User: The target is a Transposase IS110-like N-terminal domain-containing protein from Bacillales.

Target sequence: MDVLIERACGLDVHKKSITACIGTPEGKEIKTFRTHTVFLLNLIDWIKQHRCTHVAMESTGVFWKPVVNLLEAEEIQFLVVNHSTSKPFPAGKRM

Starting nanobody, numbered sequentially along the chain: EVQLVESGGGVVQPGGSLRLSCVASRIEVRKRHMAWYRQTPGNQRDWLATIKKKGNQNRADSVKGRFTVSRDNAKNTVYLQMNSLRPEDTALYYCRDNRNGYWGQGTLVTVSS

Predicted starting complex, target first:
Amino acid sequence: MDVLIERACGLDVHKKSITACIGTPEGKEIKTFRTHTVFLLNLIDWIKQHRCTHVAMESTGVFWKPVVNLLEAEEIQFLVVNHSTSKPFPAGKRM
Amino acid sequence: EVQLVESGGGVVQPGGSLRLSCVASRIEVRKRHMAWYRQTPGNQRDWLATIKKKGNQNRADSVKGRFTVSRDNAKNTVYLQMNSLRPEDTALYYCRDNRNGYWGQGTLVTVSS
């Protein structure tokens, strides 16, 4: 029996901004955040307020790393997709 | 009440080394993701490195190869070893418990010739 993901967030991570899209049974919400630490903390809080269980992020370069630093401390499954190379998904993770 | 106390900051010449300490109370650092951040003059805090509860570390690319995070669970202390210091590393350095969002008061590092 497959697990349904009803509360998820997609992140498009750039050097100075992150566009975030949350999808839930209540609908879709999109916000843009700046990338300094205080704004990343606001992003994490916003994801938690929507009770997201999964986050998928797309990034080039290394700009995903400060976000992962914060997400790893949460009970949220996440995946990083790097557009500049094709990489398989990590084993045991689903998005 | 959780307390994080940073120490070990000071004045050092470029190319020098410092070791910062973060002593924690009322939490166990072995059970936490413990992070180091810094705030340069006129700027916001930036993430530098995290030691995860499993004991491995992640580092920002700007400091990879120069900074290393470690811990001593018996002393409930997290360390930041800083090598090959540059004037751009001048900042107030903070320890953070990423689980609960607690911050220390910071310790000042000045790198100047």

Reply: Every structure described here, and every gain, loss or lack of effect, is a computational estimate rather than a measurement.

User: What does Arg96Met do in the binder's CDR3?

Reply: Predicted affinity decreases sharply. Arg96 only grazes the target's Leu41 and Leu70, and although methionine might seem a natural partner for leucines, the variant has no reliable pose. Such light contacts do not explain so large a loss. The starting design remains the baseline.

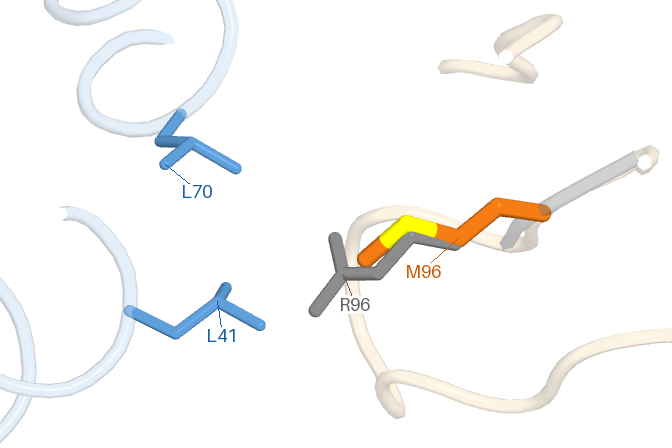
Arg96Met near the target's Leu41 and Leu70, overlaid on the baseline pose, with the old side chain gray, the new one orange and target residues blue. Only one of the repeated predictions is pictured each time, with dashes for its possible hydrogen bonds; only those that persist from model to model count as bonds in the text.

User: How about Ala35Leu, in CDR1?

Reply: It is predicted to be very harmful. The binder's Ala35 just brushes the target's Asn69, and with leucine there the complex cannot be modelled with confidence. A larger, branched side chain may not fit where only a methyl group sits, so alanine stays.

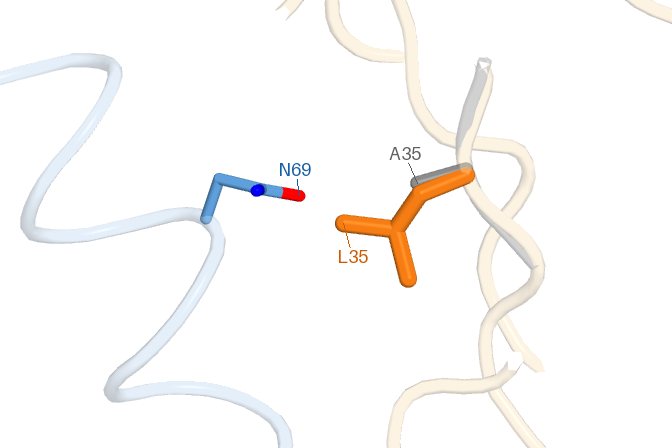
Ala35Leu beside the target's Asn69, overlaid on the baseline pose.

User: What happens with Arg96Gly + Asn98His, both in CDR3?

Reply: The pair comes out far behind in the prediction. In the baseline, the binder's Asn98 hydrogen-bonds to the target's Asn69, including its backbone, while Arg96 lies at the edge of Leu41 and Leu70. No dependable pose remains, and this variant alone cannot show which change is responsible.

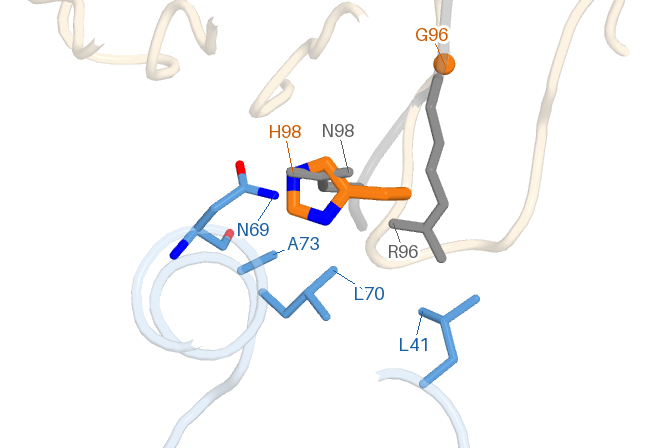
Arg96Gly + Asn98His on the baseline pose, with the target's Leu41, Asn69, Leu70 and Ala73.

User: And Lys52Tyr + Arg96Gln?

Reply: Predicted affinity falls steeply. The binder's Lys52, in CDR2, forms a salt bridge with the target's Glu72, which neutral tyrosine cannot reproduce. Glutamine removes another positive charge at position 96. Either change could account for the variant having no convincing placement on the target.

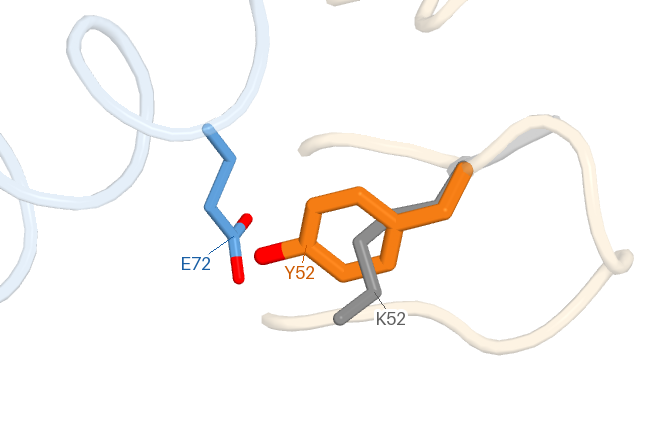
Lys52Tyr next to the target's Glu72, overlaid on the baseline pose.

User: How does Lys52His + Arg96Phe fare?

Reply: This combination is predicted to be strongly harmful, and its pose is uncertain. Histidine is shorter than lysine and mostly uncharged at neutral pH, so it is probably a poor partner for the target's Glu72. Phenylalanine puts a rigid ring near the target's leucines, but its effect cannot be separated from the histidine's.

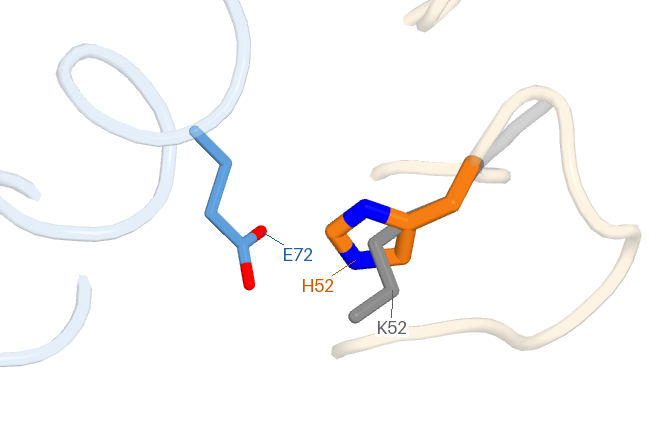
Lys52His and the target's Glu72, shown on the baseline pose.

User: What about Arg96Gly by itself?

Reply: It comes out well behind in the prediction. Removing the side chain that skims the target's Leu41 and Leu70 is enough to leave no trustworthy pose, so the earlier Arg96Gly + Asn98His result says little about histidine. Since methionine also fares badly, the arginine's charge or its support of the loop may matter more than those contacts.

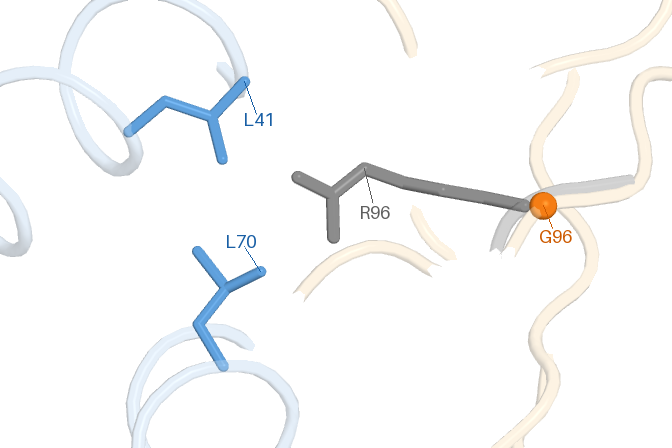
Arg96Gly near the target's Leu41 and Leu70, placed on the baseline pose.

User: What does Lys52His + Arg99Met give?

Reply: It gives a large decrease in predicted affinity. The binder keeps Arg96 but gives up both Lys52, which pairs with the target's Glu72, and CDR3's Arg99, which lightly touches Ala73. The binding mode becomes unclear. Losing positive charge near the target's acidic Glu72, Glu74 and Glu75 is a plausible cause, though neither change is isolated.

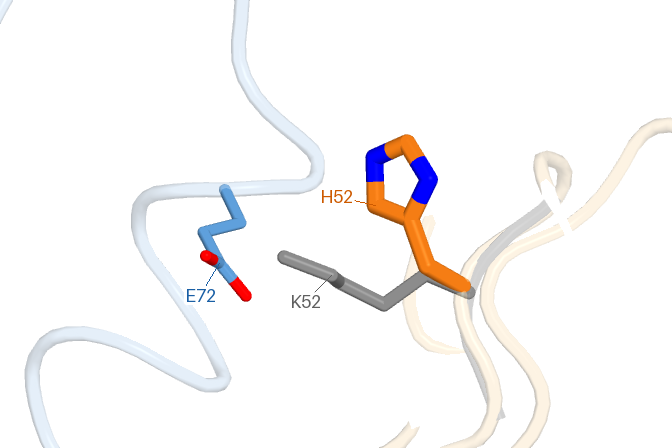
Lys52His facing the target's Glu72, overlaid on the baseline pose.

User: What is the effect of Asn98Gly?

Reply: Predicted affinity increases. The asparagine's hydrogen bonds to the target's Asn69 disappear, the binder shifts, and the backbone of Gly98 hydrogen-bonds to the target's Lys48 instead.

The shift reaches other binder residues. His33 gains packing and a backbone hydrogen bond with the target's Glu75, while losing its packing on Ala73 and its hydrogen bond to the Glu72 backbone. In the framework, Trp47 now rests against the target's Leu70, and Tyr37 loses its hydrogen bond to Asn69. Glycine's small size and flexibility probably allow this new fit. The variant becomes the baseline.

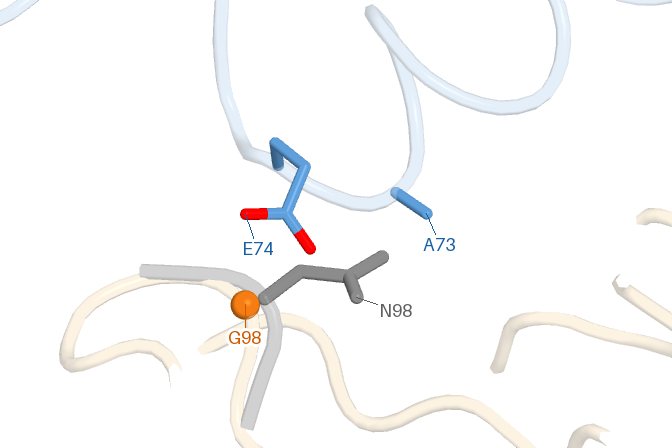
Asn98Gly with the target's Ala73 and Glu74, the earlier binder superimposed on the variant's pose.

User: How does Arg32Lys + Lys53Glu compare with that baseline?

Reply: It comes out ahead in the prediction. In CDR1, Lys32 grazes the target's Glu75 just as arginine does. In CDR2, Lys53's salt bridge with Glu75 is lost, and the glutamate makes no lasting target contact. Meanwhile, the binder's His33 regains its hydrogen bond to the backbone of the target's Glu72.

That recovered bond may contribute, but the contacts do not fully explain the gain, and neither change can take the credit alone. Evidently not every salt bridge is needed. Both changes join Asn98Gly in the baseline.

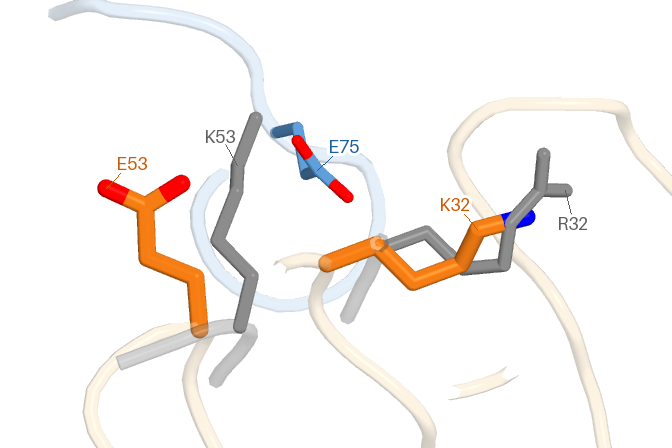
Arg32Lys + Lys53Glu shown with the target's Glu75.

User: What about Ala35Met + Arg99Tyr?

Reply: Together they are predicted to be very harmful, leaving no reliable pose. In the current baseline, the binder's Arg99 lies against the target's Glu75 and forms a salt bridge with it, which tyrosine cannot do. Ala35, now just touching the target's Ala73, is again replaced by something larger. Crowding, lost charge or both could be at work.

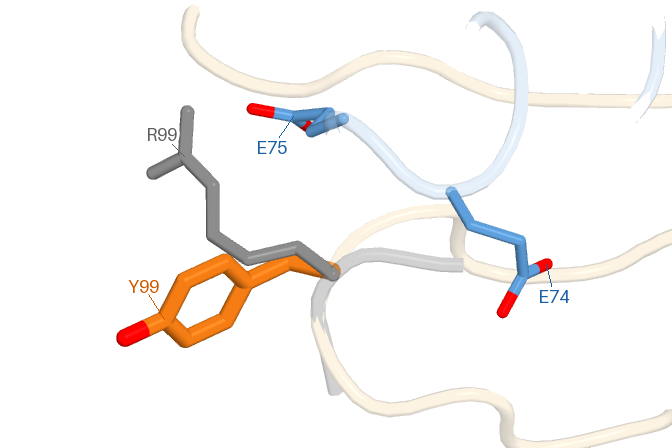
Arg99Tyr near the target's Glu74 and Glu75, overlaid on the baseline pose.

User: And Lys32Arg + His33Gly, in CDR1?

Reply: Predicted affinity drops a long way, and the variant cannot be placed with confidence. The binder's His33 packs against the target's Glu72 and Glu75, hydrogen-bonds to the Glu72 backbone and uses its own backbone to bond with Glu75. Glycine removes the ring entirely. That seems the likelier cause, since Lys32Arg only restores a peripheral residue present in earlier baselines, but the changes come together.

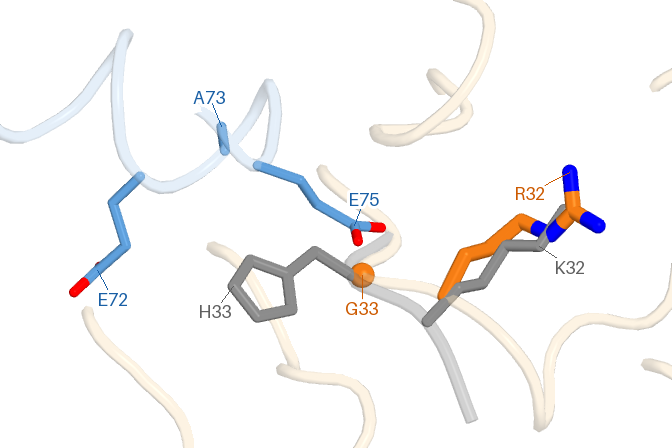
Lys32Arg + His33Gly on the baseline pose, with the target's Glu72, Ala73 and Glu75.

User: What does Gly98Lys do?

Reply: It lands far behind the baseline in the prediction. The binder's Gly98 bonds through its backbone to the target's Lys48, and with lysine in its place no credible pose emerges. Despite the acidic residues nearby, a long side chain probably does not fit this arrangement, and its charge may also be repelled by Lys48.

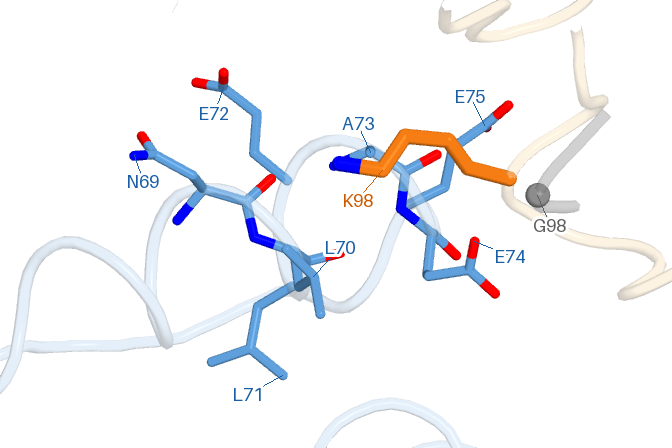
Gly98Lys beside the target's stretch from Asn69 to Glu75, overlaid on the baseline pose.

User: How about Thr50Ile + Asn58Gly, in CDR2?

Reply: The pair is predicted to be strongly harmful. The binder's Thr50 sits against the target's Ala73, and isoleucine extends that packing to Glu72. Glycine, however, gives up Asn58's hydrogen bonds to the target's Asn69 and Glu72 and makes no stable contact.

Elsewhere, the binder's His33 loses its bond to the Glu72 backbone and Lys52 stops packing on Glu72, while Gln44 gains packing on the target's Val38. The added packing apparently cannot make up for the weakened network around Glu72, though the share of each change is unknown.

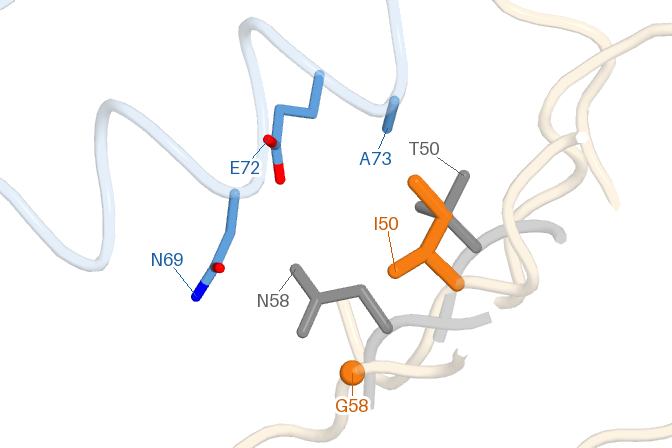
Thr50Ile + Asn58Gly with the target's Asn69, Glu72 and Ala73.

User: What happens with His33Tyr + Arg99Ser?

Reply: Predicted affinity decreases greatly, and no dependable pose is found. Both original binder residues engage the target's Glu75, and His33 also holds Glu72. Tyrosine is longer than histidine and places its polar group differently, while serine is short and cannot form Arg99's salt bridge. Either could undo the fit at this acidic patch.

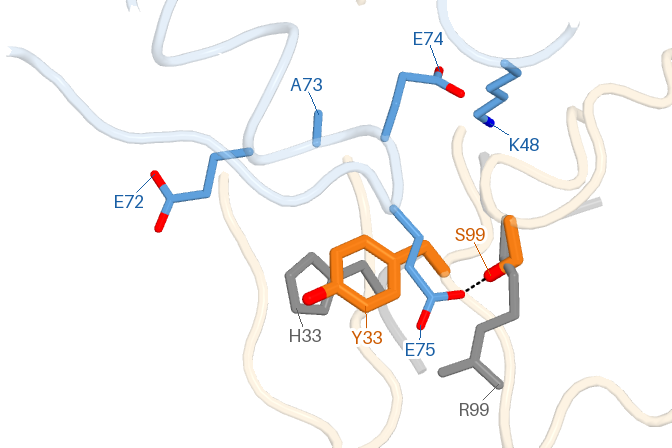
His33Tyr + Arg99Ser with the target's Lys48, Glu72, Ala73, Glu74 and Glu75.

User: And Thr50Tyr + Arg96Gly?

Reply: This variant trails far behind in the prediction, with an uncertain pose. In the current baseline, the binder's Arg96 forms a salt bridge with the target's Glu74, despite lying near the like-charged Lys48. Glycine removes that bridge. Tyrosine may also crowd the spot where Thr50 meets the target's Ala73, but Arg96Gly is already costly alone in the starting design, so the ring's role is unclear.

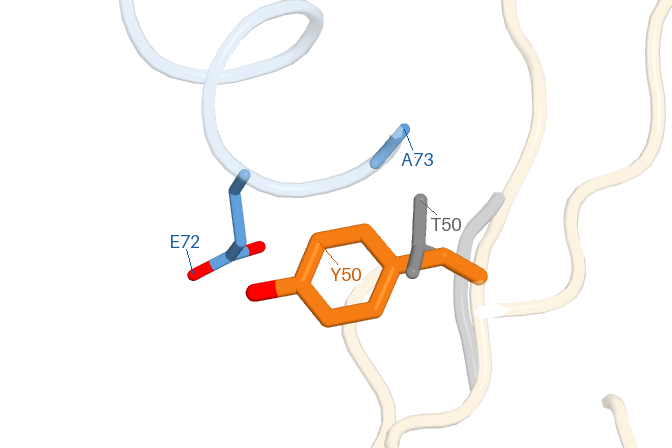
Thr50Tyr near the target's Glu72 and Ala73, placed on the baseline pose.

User: What does Arg96Met + Arg99Ser give?

Reply: It gives a steep fall in predicted affinity. These CDR3 arginines pair with the target's Glu74 and Glu75, respectively, and neither replacement carries a charge. The lack of a convincing pose is consistent with the loop needing to complement those glutamates, though it does not show how much each arginine contributes.

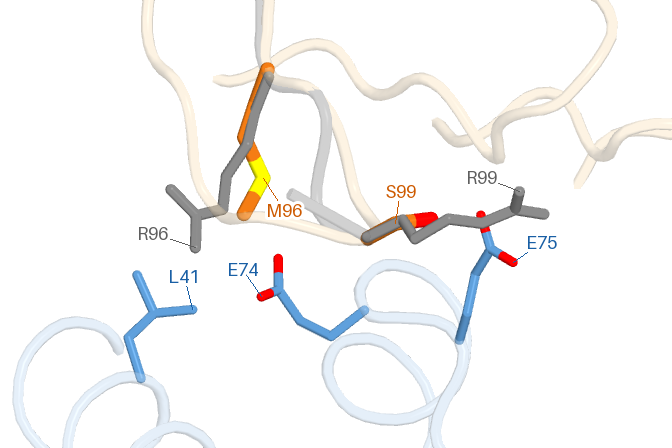
Arg96Met + Arg99Ser on the baseline pose, with the target's Leu41, Glu74 and Glu75.

User: How does Gly98Gln fare?

Reply: It is predicted to be very harmful. The baseline's backbone bond from Gly98 to the target's Lys48 gives way to a complex that cannot be modelled reliably. Glutamine is neutral, so repulsion cannot explain both this result and the lysine one. Limited room, or a backbone shape that favors glycine, is the more likely common reason.

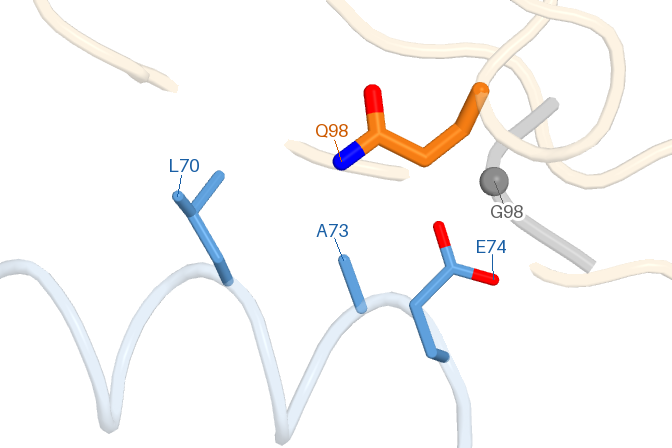
Gly98Gln with the target's Leu70, Ala73 and Glu74.

User: What about Arg96Val?

Reply: Predicted affinity is much lower, and no trustworthy pose remains. Valine removes the like-charge pairing with the target's Lys48, but also the salt bridge to Glu74. With methionine and glycine each faring badly in the starting design, the binder seems to need a long, positive side chain here in either pose.

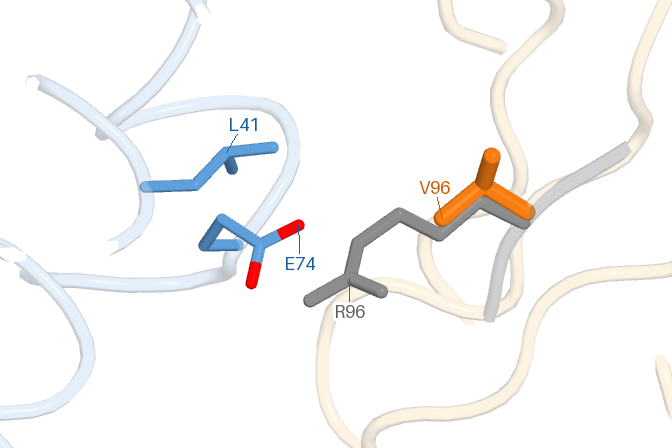
Arg96Val near the target's Leu41 and Glu74, overlaid on the baseline pose.

User: And His33Tyr on its own?

Reply: It comes out far behind in the prediction. Even with Arg99 intact, replacing the binder's histidine leaves no clear binding mode. An aromatic ring is therefore not enough: histidine's size and ring nitrogens probably suit both the packing against the target's Glu72 and Glu75 and the bond to the Glu72 backbone.

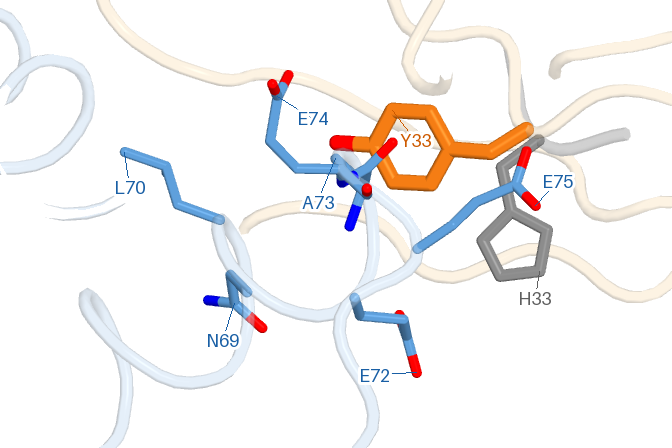
His33Tyr on the baseline pose, with the target's Asn69, Leu70, Glu72, Ala73, Glu74 and Glu75.

User: Which design is best overall?

Reply: The baseline carrying Arg32Lys + Lys53Glu + Asn98Gly is best. It comes out far ahead of the starting design in the prediction, and its interface is modelled with confidence.

Final sequence: EVQLVESGGGVVQPGGSLRLSCVASRIEVRKKHMAWYRQTPGNQRDWLATIKEKGNQNRADSVKGRFTVSRDNAKNTVYLQMNSLRPEDTALYYCRDGRNGYWGQGTLVTVSS

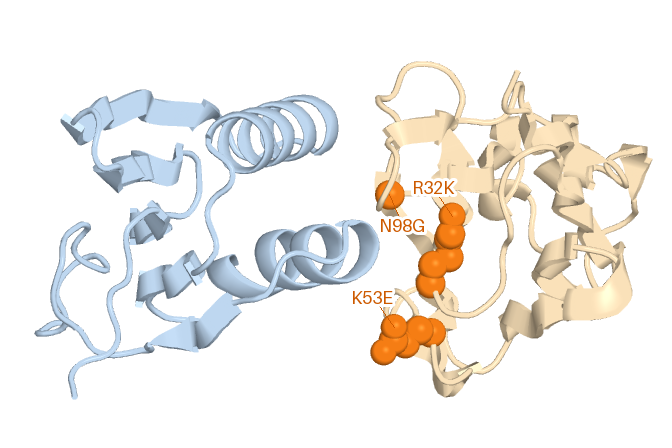
The whole final complex, with the target pale blue, the binder pale orange and the side chains that differ from the start as orange spheres.

User: What does this target want from a binder?

Reply: The predictions favor positive and polar side chains around the target's acidic helix end and the loop just beyond it. The binder's Lys52 pairs with Glu72, Arg96 with Glu74 and Arg99 with Glu75. His33 spans Glu72 and Glu75, and Asn58 hydrogen-bonds to Asn69 and Glu72. The evidence is firmest for arginine at 96 and histidine at 33, since positions 52, 58 and 99 change only in combinations.

They also favor glycine at binder position 98, with its backbone reaching the target's Lys48, alanine at 35 and, less certainly, a compact threonine at 50 against the target's Ala73. The framework completes the interface, with Trp47 on the target's Asn69 and Leu70, Trp103 on Leu41, and Tyr37 and Asp46 at Thr37.

The changes they disfavor are neutral replacements for Arg96, added bulk at 35 or 98, replacing His33, and trading the polar network around the target's Glu72 for extra packing. Positive charge is not required everywhere, as the best design has glutamate at 53, where it makes no steady contact with the target.